# Designing a minibinder for a DjlA N-terminal domain

A phenylalanine on the target's first helix lies at the heart of this site, flanked by other nonpolar side chains. The target is a co-chaperone DjlA N-terminal domain-containing protein from Methylomonas, possibly one domain of it, and the binder has two helices and 63 residues. All structures and binding effects here come from computation, not laboratory measurement.

Target sequence: MLEQIKFFFEKHLSLPSPEVATEMQLQEALTALMTEMMTMDDVCQDVERTKILSLVKQCFSLSTEQAETLLANAEQMRRQAVDYYQFTSTINQCLSPEEKTTFVKSLWQIAYADGNIDPQEEYMVRKIADLLGVSHTDFILAKLRANPNP

Starting binder: SRLIEEAIDIGREVYRDQRERIRRAFRRMPPTPLARRMEASLLRELDRRFARALAEMIAMLQQ

Predicted starting complex, target first:
């Protein structure tokens, strides 16, 4: 009985290590900003969602199930957030300038998912890039490098 | 009851050990704003889990 009680608490109070928790928060912040690229246009939304899943699986080495869970959690966090600060502050503390530029390229890849970028998506990528401190030159280079039809 | 009191004491001991483990791990890390925020977030989650676990244990022992 008392040993079972101790095991019960040990199970329920088990948390990820600080290092794993920090990585999980970074992954959620990056994914939440990727979901900003999803339009309300239902023609494009499934394509964009599929692209986001592909990018997070590749970038974070996740299984399909893990990537779907990450995306669902990130969408919920984005819907509840008042502004982008909680996401950009985490990214700015964890990523180098080069890694931030690579992330901006991923945002462009999502925008290119159906072959055309609409002005709302371009504005959103610019807004996020500015919050991350990515230079205008690197913003443009990331767009060029993400274009599937150079 | 005595069993409930013993369960609460066991729960507090496990909570205290886990809390100290978290705090010790963050002391090894650079004291950045992110590290401080993560420590606070994990301690809050631990508190929430402890409150839920305690309530569930008491309810089980009262059946």

That phenylalanine, target Phe9, meets binder Val14, Phe50, Ala53, Leu54 and Met57. Each candidate edits the reference, the best binder so far, and is compared with it. Edited residues are always the binder's.

1. What does R37Q+S41F do? Arg37, on binder helix 2, hydrogen-bonds to target Ser89 and Thr90, while nearby Ser41 has no steady partner. Prediction: affinity is about unchanged, and the reference stays. Gln37 keeps the Ser89 bond, and Phe41 lies against target Ala21, Met24 and Gln25. Binder Ala25 and Phe26 leave target Pro18, so gains and losses may cancel.

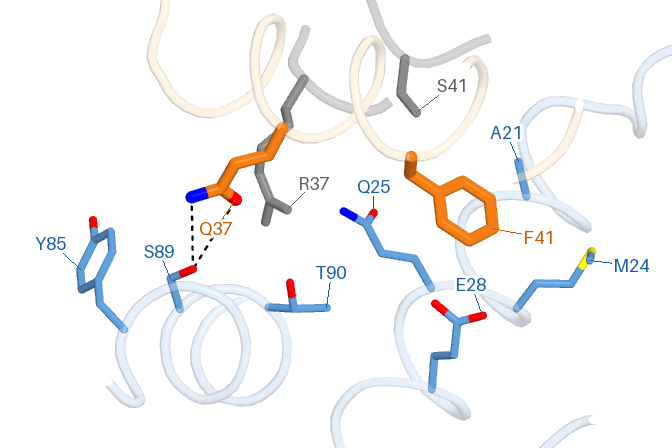
R37Q+S41F near target Ala21, Met24, Gln25 and Ser89, with old side chains gray, new ones orange and target residues blue. In every panel, a dashed line is a polar contact in that particular model; the text counts only contacts that most of the models share.

2. What about Q18H+R37Q+S41F? Besides the previous pair, this replaces Gln18 on helix 1, which hydrogen-bonds to the backbone of target Leu13. Prediction: the calculation again shows no real preference. His18 rests against Leu13, and Phe41 also reaches target Glu28. Nonpolar contact may compensate for the lost backbone bond.

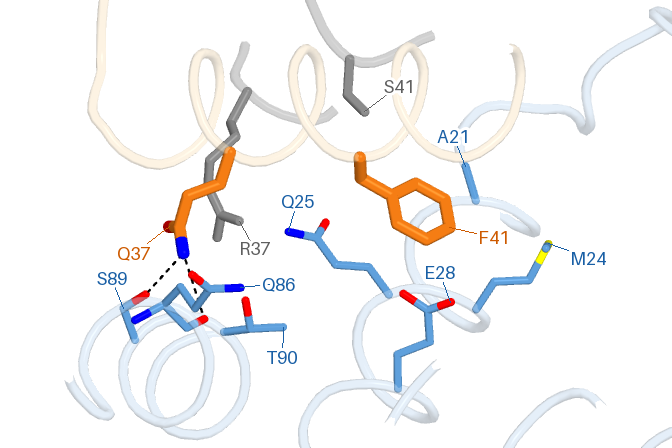
R37Q+S41F with target Met24, Glu28, Gln86 and Ser89.

3. How does Q18E+R37S fare? Both old residues make hydrogen bonds, Gln18 to target Leu13 and Arg37 to Ser89 and Thr90. Prediction: affinity holds level. Glu18 only grazes the target and Ser37 has no lasting contact, suggesting that these bonds contribute little.

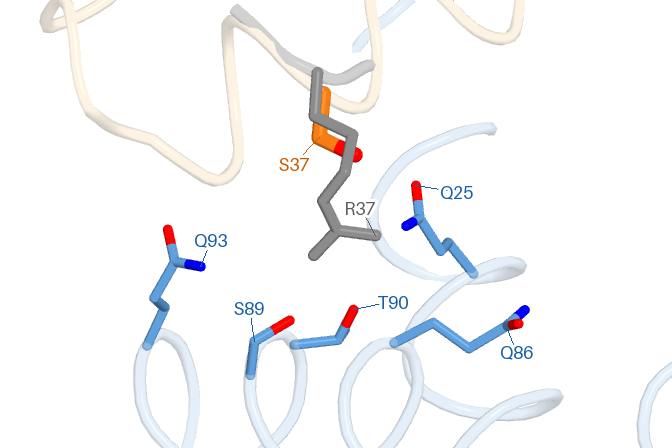
R37S beside target Ser89 and Thr90.

4. What follows from P33R+R37E? Pro33, early in helix 2, brushes target Gln93, and Arg37 bonds to Ser89 and Thr90. Prediction: there is no clear change. Arg33 hydrogen-bonds to target Tyr85, while Glu37 finds no partner. Even charge reversal seems tolerated at 37.

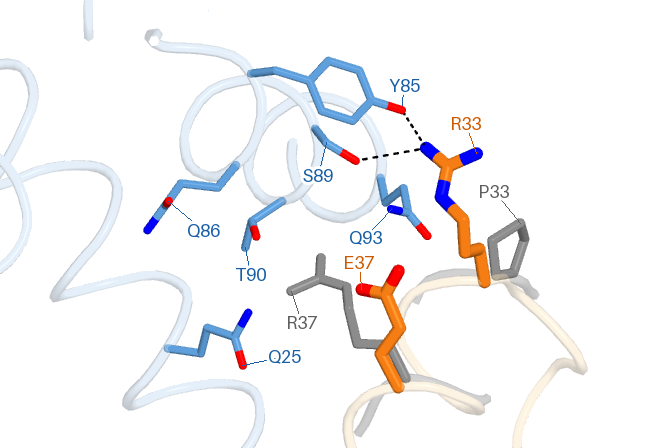
P33R+R37E near target Tyr85, Ser89 and Gln93.

5. What is the effect of L3A+R21E+R37E? On helix 1, Leu3 skims target Met1, Leu2 and Ile5, and Arg21 has no stable contact. Arg37 has its usual bonds. Prediction: affinity stays much the same. None of the replacements engages the target, so these positions are probably peripheral.

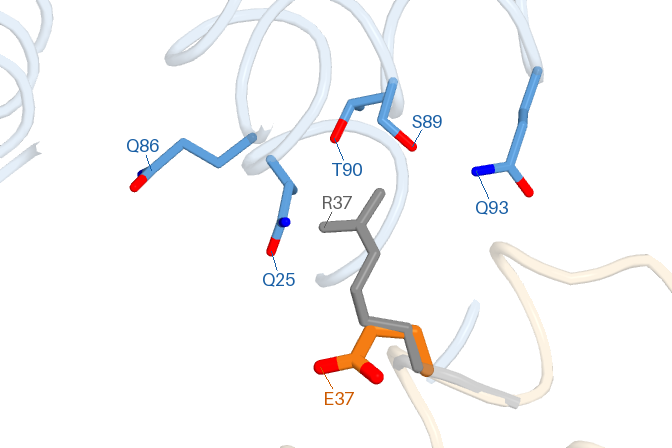
R37E with target Ser89 and Thr90.

6. How does R21K+F26Y compare? Arg21 has no regular partner, and Phe26, late in helix 1, sits on target Pro18. Prediction: the candidate is neither favored nor disfavored. Tyr26 keeps that contact, and binder Met29 joins it. Both edits largely preserve the original chemistry, which may explain the tie.

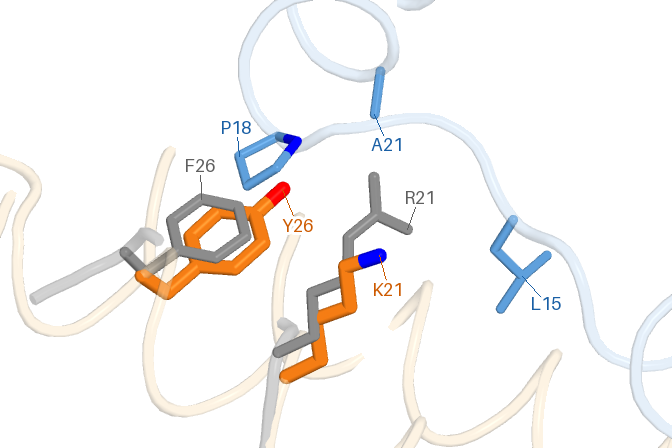
R21K+F26Y near target Leu15 and Pro18.

7. What happens with Q18E+P33R+F50L? Gln18 bonds to target Leu13, Pro33 brushes Gln93, and Phe50 on helix 2 covers target Phe9 and Leu13. Prediction: affinity barely moves. Leu50 retains only Leu13, while Glu18 and binder Arg21 bond to the backbone of target Leu15. These bonds may offset the smaller side chain, or the ring may be dispensable.

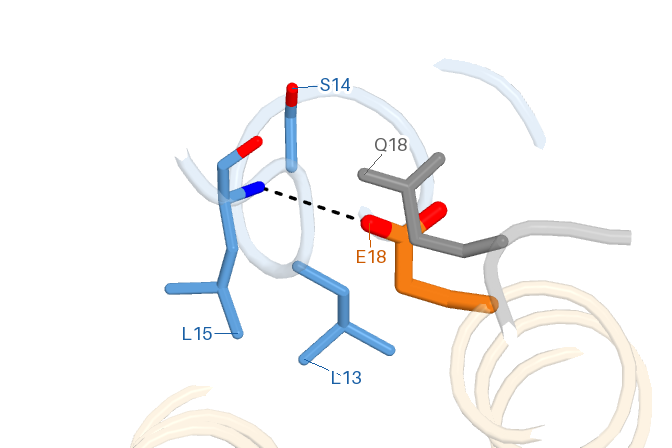
Q18E beside target Leu13, Ser14 and Leu15.

8. What does R37S+L42Y+Q62R bring? On helix 2, Arg37 bonds to target Ser89 and Thr90, Leu42 touches Ala21, and Gln62 has no steady contact. Prediction: the calculation finds a near tie. Tyr42 spreads across target Leu15, Pro16, Pro18 and Ala21 and bonds to the backbone of Pro16 and Ser17. Ser37 and Arg62 stay unengaged. The richer contacts do not explain the flat result.

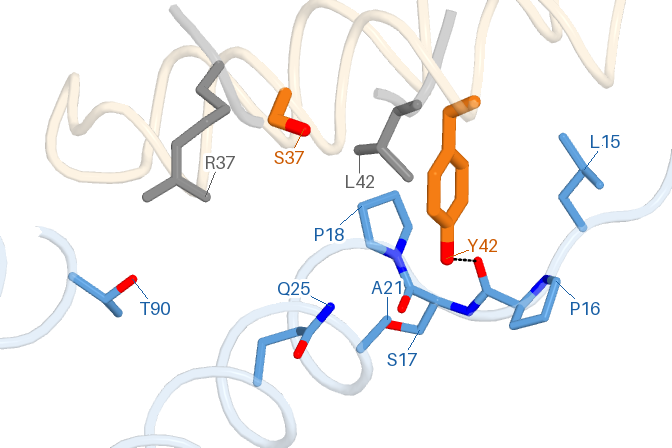
R37S+L42Y with target Leu15, Pro16, Ser17, Pro18 and Ala21.

9. How does E6Q+M38Q fare? Glu6 on helix 1 grazes target Leu2, and Met38 on helix 2 nestles against target Ala21 and Gln25. Prediction: affinity decreases, so the reference stays. Gln6 settles on Leu2, while Gln38 touches target Thr22 and bonds to Gln25. A polar amide may pay more for shedding water here than its hydrogen bond returns.

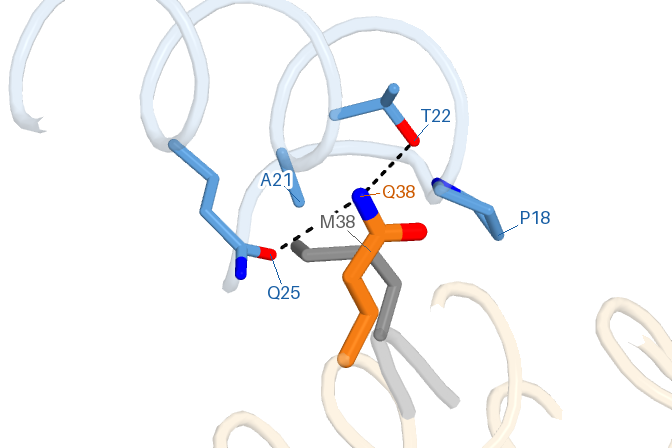
M38Q near target Ala21, Thr22 and Gln25.

10. What about V14T+I22A+L46I? Val14 on helix 1 meets target Phe9, Glu10 and Leu13, Ile22 skims Leu15, and Leu46 on helix 2 contacts Leu13 and Leu15. Prediction: the candidate is strongly disfavored and is dropped. No reliable bound arrangement emerges, so its contacts are unknown. Adding a hydroxyl, trimming a side chain and shifting a branch could together disrupt this nonpolar patch, but no single edit can be blamed.

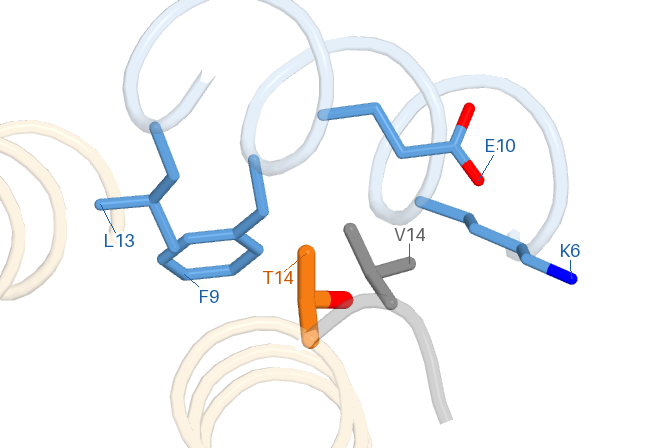
V14T with target Phe9, Glu10 and Leu13.

11. What results from M38Q+F50L? Met38 lies against target Ala21 and Gln25, and Phe50 against Phe9 and Leu13. Prediction: the calculation disfavors the pair. Gln38 bonds to Gln25 and the Ala21 backbone, while Leu50 loses Phe9. Since F50L was tolerated in candidate 7, glutamine at 38 is the likelier cause.

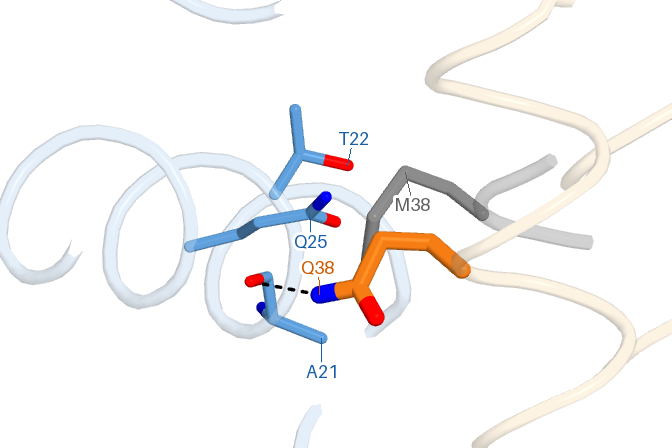
M38Q beside target Ala21 and Gln25.

12. What does R12E+R37P+M38Q do? Arg12 on helix 1 has no steady partner, Arg37 bonds to target Ser89 and Thr90, and Met38 touches Ala21 and Gln25. Prediction: affinity decreases, leaving the reference in place. Glu12 and Pro37 make no lasting contact, and Gln38 bonds to the Ala21 backbone. Proline may strain the helix, but M38Q is common to this loss and those of candidates 9 and 11.

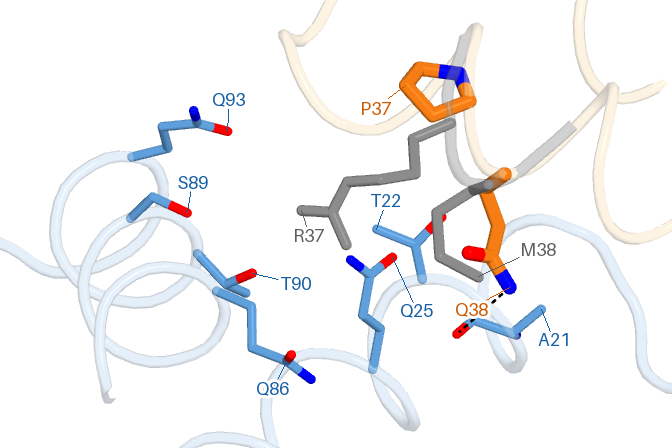
R37P+M38Q near target Ala21, Gln25, Ser89 and Thr90.

13. How does R12Y+P33R compare? Arg12 is unengaged, and Pro33 only just reaches target Gln93. Prediction: affinity is essentially the same. Tyr12 stays unengaged, and Arg33 again bonds to target Tyr85. That bond probably adds little at the edge of the site, where water competes for it.

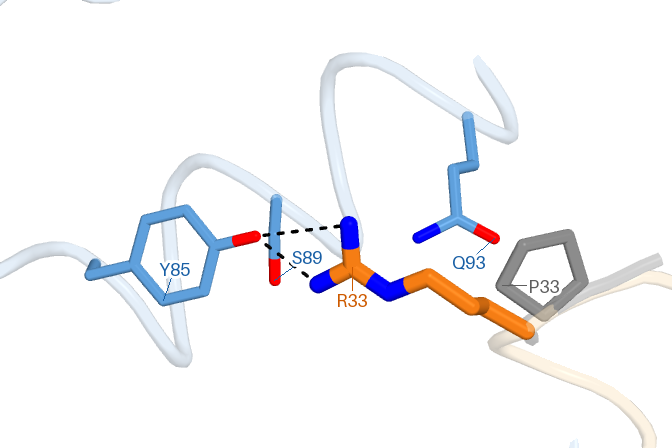
P33R with target Tyr85 and Gln93.

14. What happens with L34Q+S41F? Leu34, early in helix 2, rests on target Thr90 and Gln93 and bonds to Gln93 through its backbone. Ser41 has no steady partner. Prediction: affinity increases, and this becomes the reference. Gln34 merely brushes Gln93, while Phe41 covers target Ala21, Met24, Gln25 and Glu28. Contacts with target Pro18 lapse, and binder Ile22 settles on target Leu15. Phe41 brought no net gain alongside R37Q, so the benefit may depend on releasing position 34 or keeping Arg37.

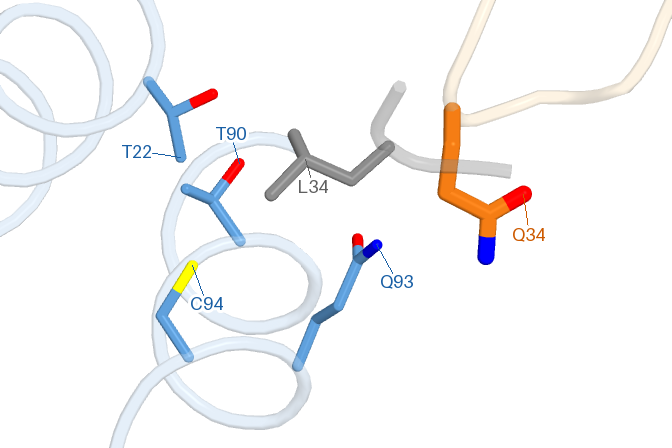
L34Q near target Thr90, Gln93 and Cys94.

15. What is the effect of E6P+R48L? Glu6 grazes target Leu2. Arg48 on helix 2 now forms a salt bridge with target Glu28 and touches Asn73. Prediction: the calculation disfavors this candidate, and it is not kept. Pro6 still grazes Leu2, while Leu48 loses the bridge and only skims Asn73. The missing charge pair, a proline within helix 1, or both could be responsible.

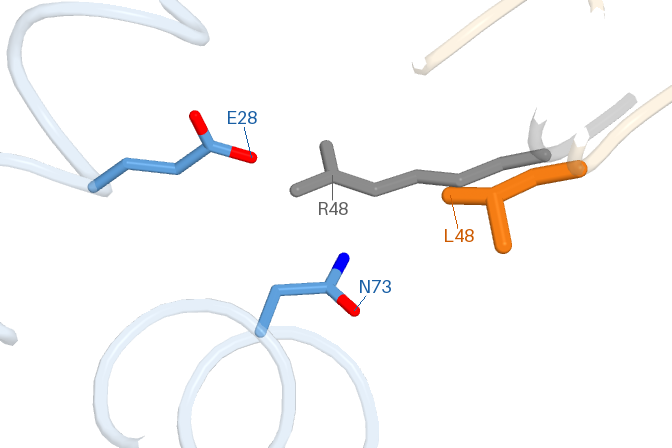
R48L beside target Glu28 and Asn73.

16. How does R37Q+M38F fare? Arg37 now touches target Gln86, bonds to Ser89 and, through its backbone, to Gln25. Met38 contacts target Ala21 and Thr22. Prediction: the pair is favored by the calculation and becomes the reference. Gln37 keeps Gln86 and Ser89, Phe38 sits on Ala21, and binder Glu45 gains target Met24. A nonpolar ring plausibly suits the spot where glutamine fared poorly, though neither edit is tested alone.

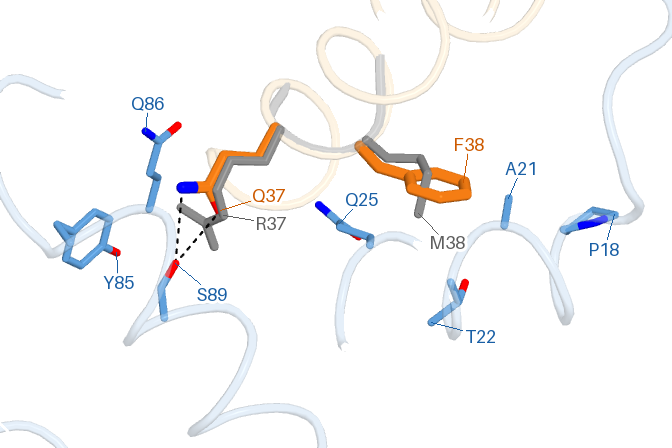
R37Q+M38F with target Ala21, Thr22, Gln86 and Ser89.

17. What follows from V14I+Q18H? Val14 meets target Phe9, Glu10 and Leu13, and Gln18 bonds to the Leu13 backbone. Prediction: affinity shows no clear shift, and the reference stays. Ile14 also reaches target Lys6, and His18 leans on Leu13. Position 14 apparently has room for a slightly larger nonpolar group.

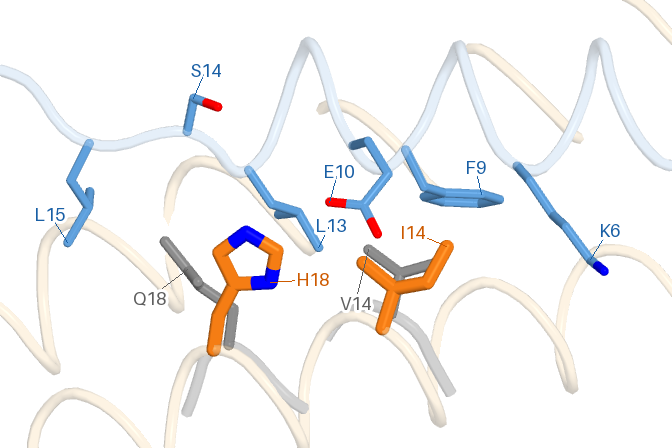
V14I+Q18H near target Lys6, Phe9, Glu10 and Leu13.

18. What does Q18H+I22L+A25R do? Along helix 1, Gln18 bonds to target Leu13, Ile22 rests on Leu15, and Ala25 no longer has a steady contact. Prediction: affinity increases, making this the reference. His18 touches Leu13 and hydrogen-bonds to target Glu10, Leu22 only grazes Leu15, and Arg25 stays unengaged. The Glu10 bond may help, but Q18H gave no gain in candidates 2 and 17, so its companions may matter, perhaps by steadying the helix.

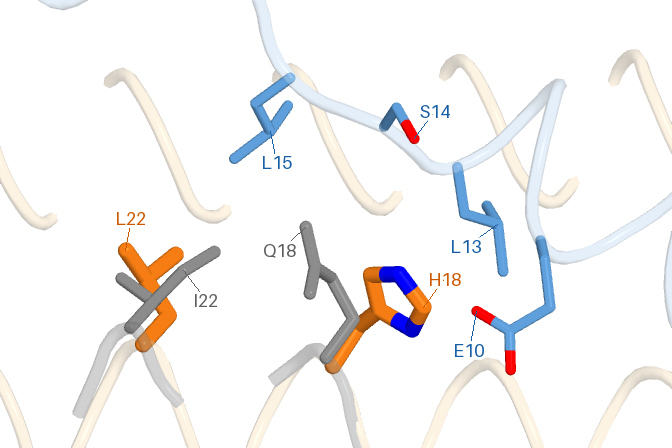
Q18H+I22L with target Glu10, Leu13 and Leu15.

The best design overall is candidate 18, carrying Q18H+I22L+A25R+L34Q+R37Q+M38F+S41F. Its interface is modelled with confidence, and its predicted affinity is far above that of the starting binder.

Final binder: SRLIEEAIDIGREVYRDHRERLRRRFRRMPPTPQARQFEAFLLRELDRRFARALAEMIAMLQQ

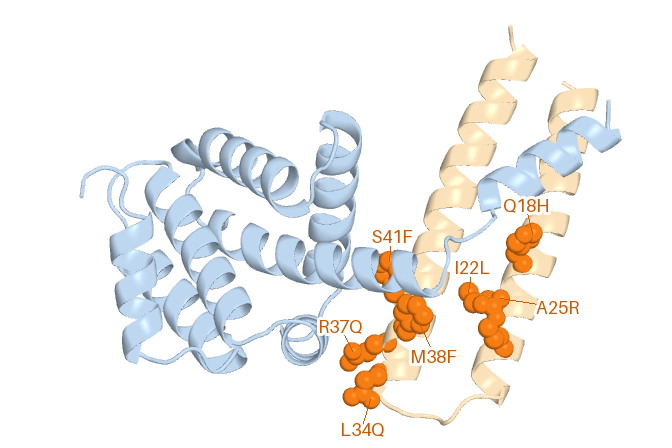
The whole final complex, with the target pale blue, the binder pale orange and side chains that differ from the start as orange spheres.

The predictions favor continuous nonpolar cover over target Ile5, Phe8, Phe9, Leu13 and Leu15. Binder positions 7, 10, 14, 42, 46, 50, 53, 54, 57 and 60 supply it, though many are never varied. They also favor phenylalanines at binder 38 and 41 against target Ala21 and its neighbors, in combination with glutamines at 34 and 37. Polar partners line the rim, with binder His18 at target Glu10 and binder Arg48 at target Glu28. Binder positions 12, 21, 33 and 37 accept varied side chains, and extra hydrogen bonds do not reliably raise predicted affinity. The calculations argue against glutamine at 38, against pairing a proline at 6 with loss of Arg48, and most strongly against V14T+I22A+L46I beside target Leu13 and Leu15.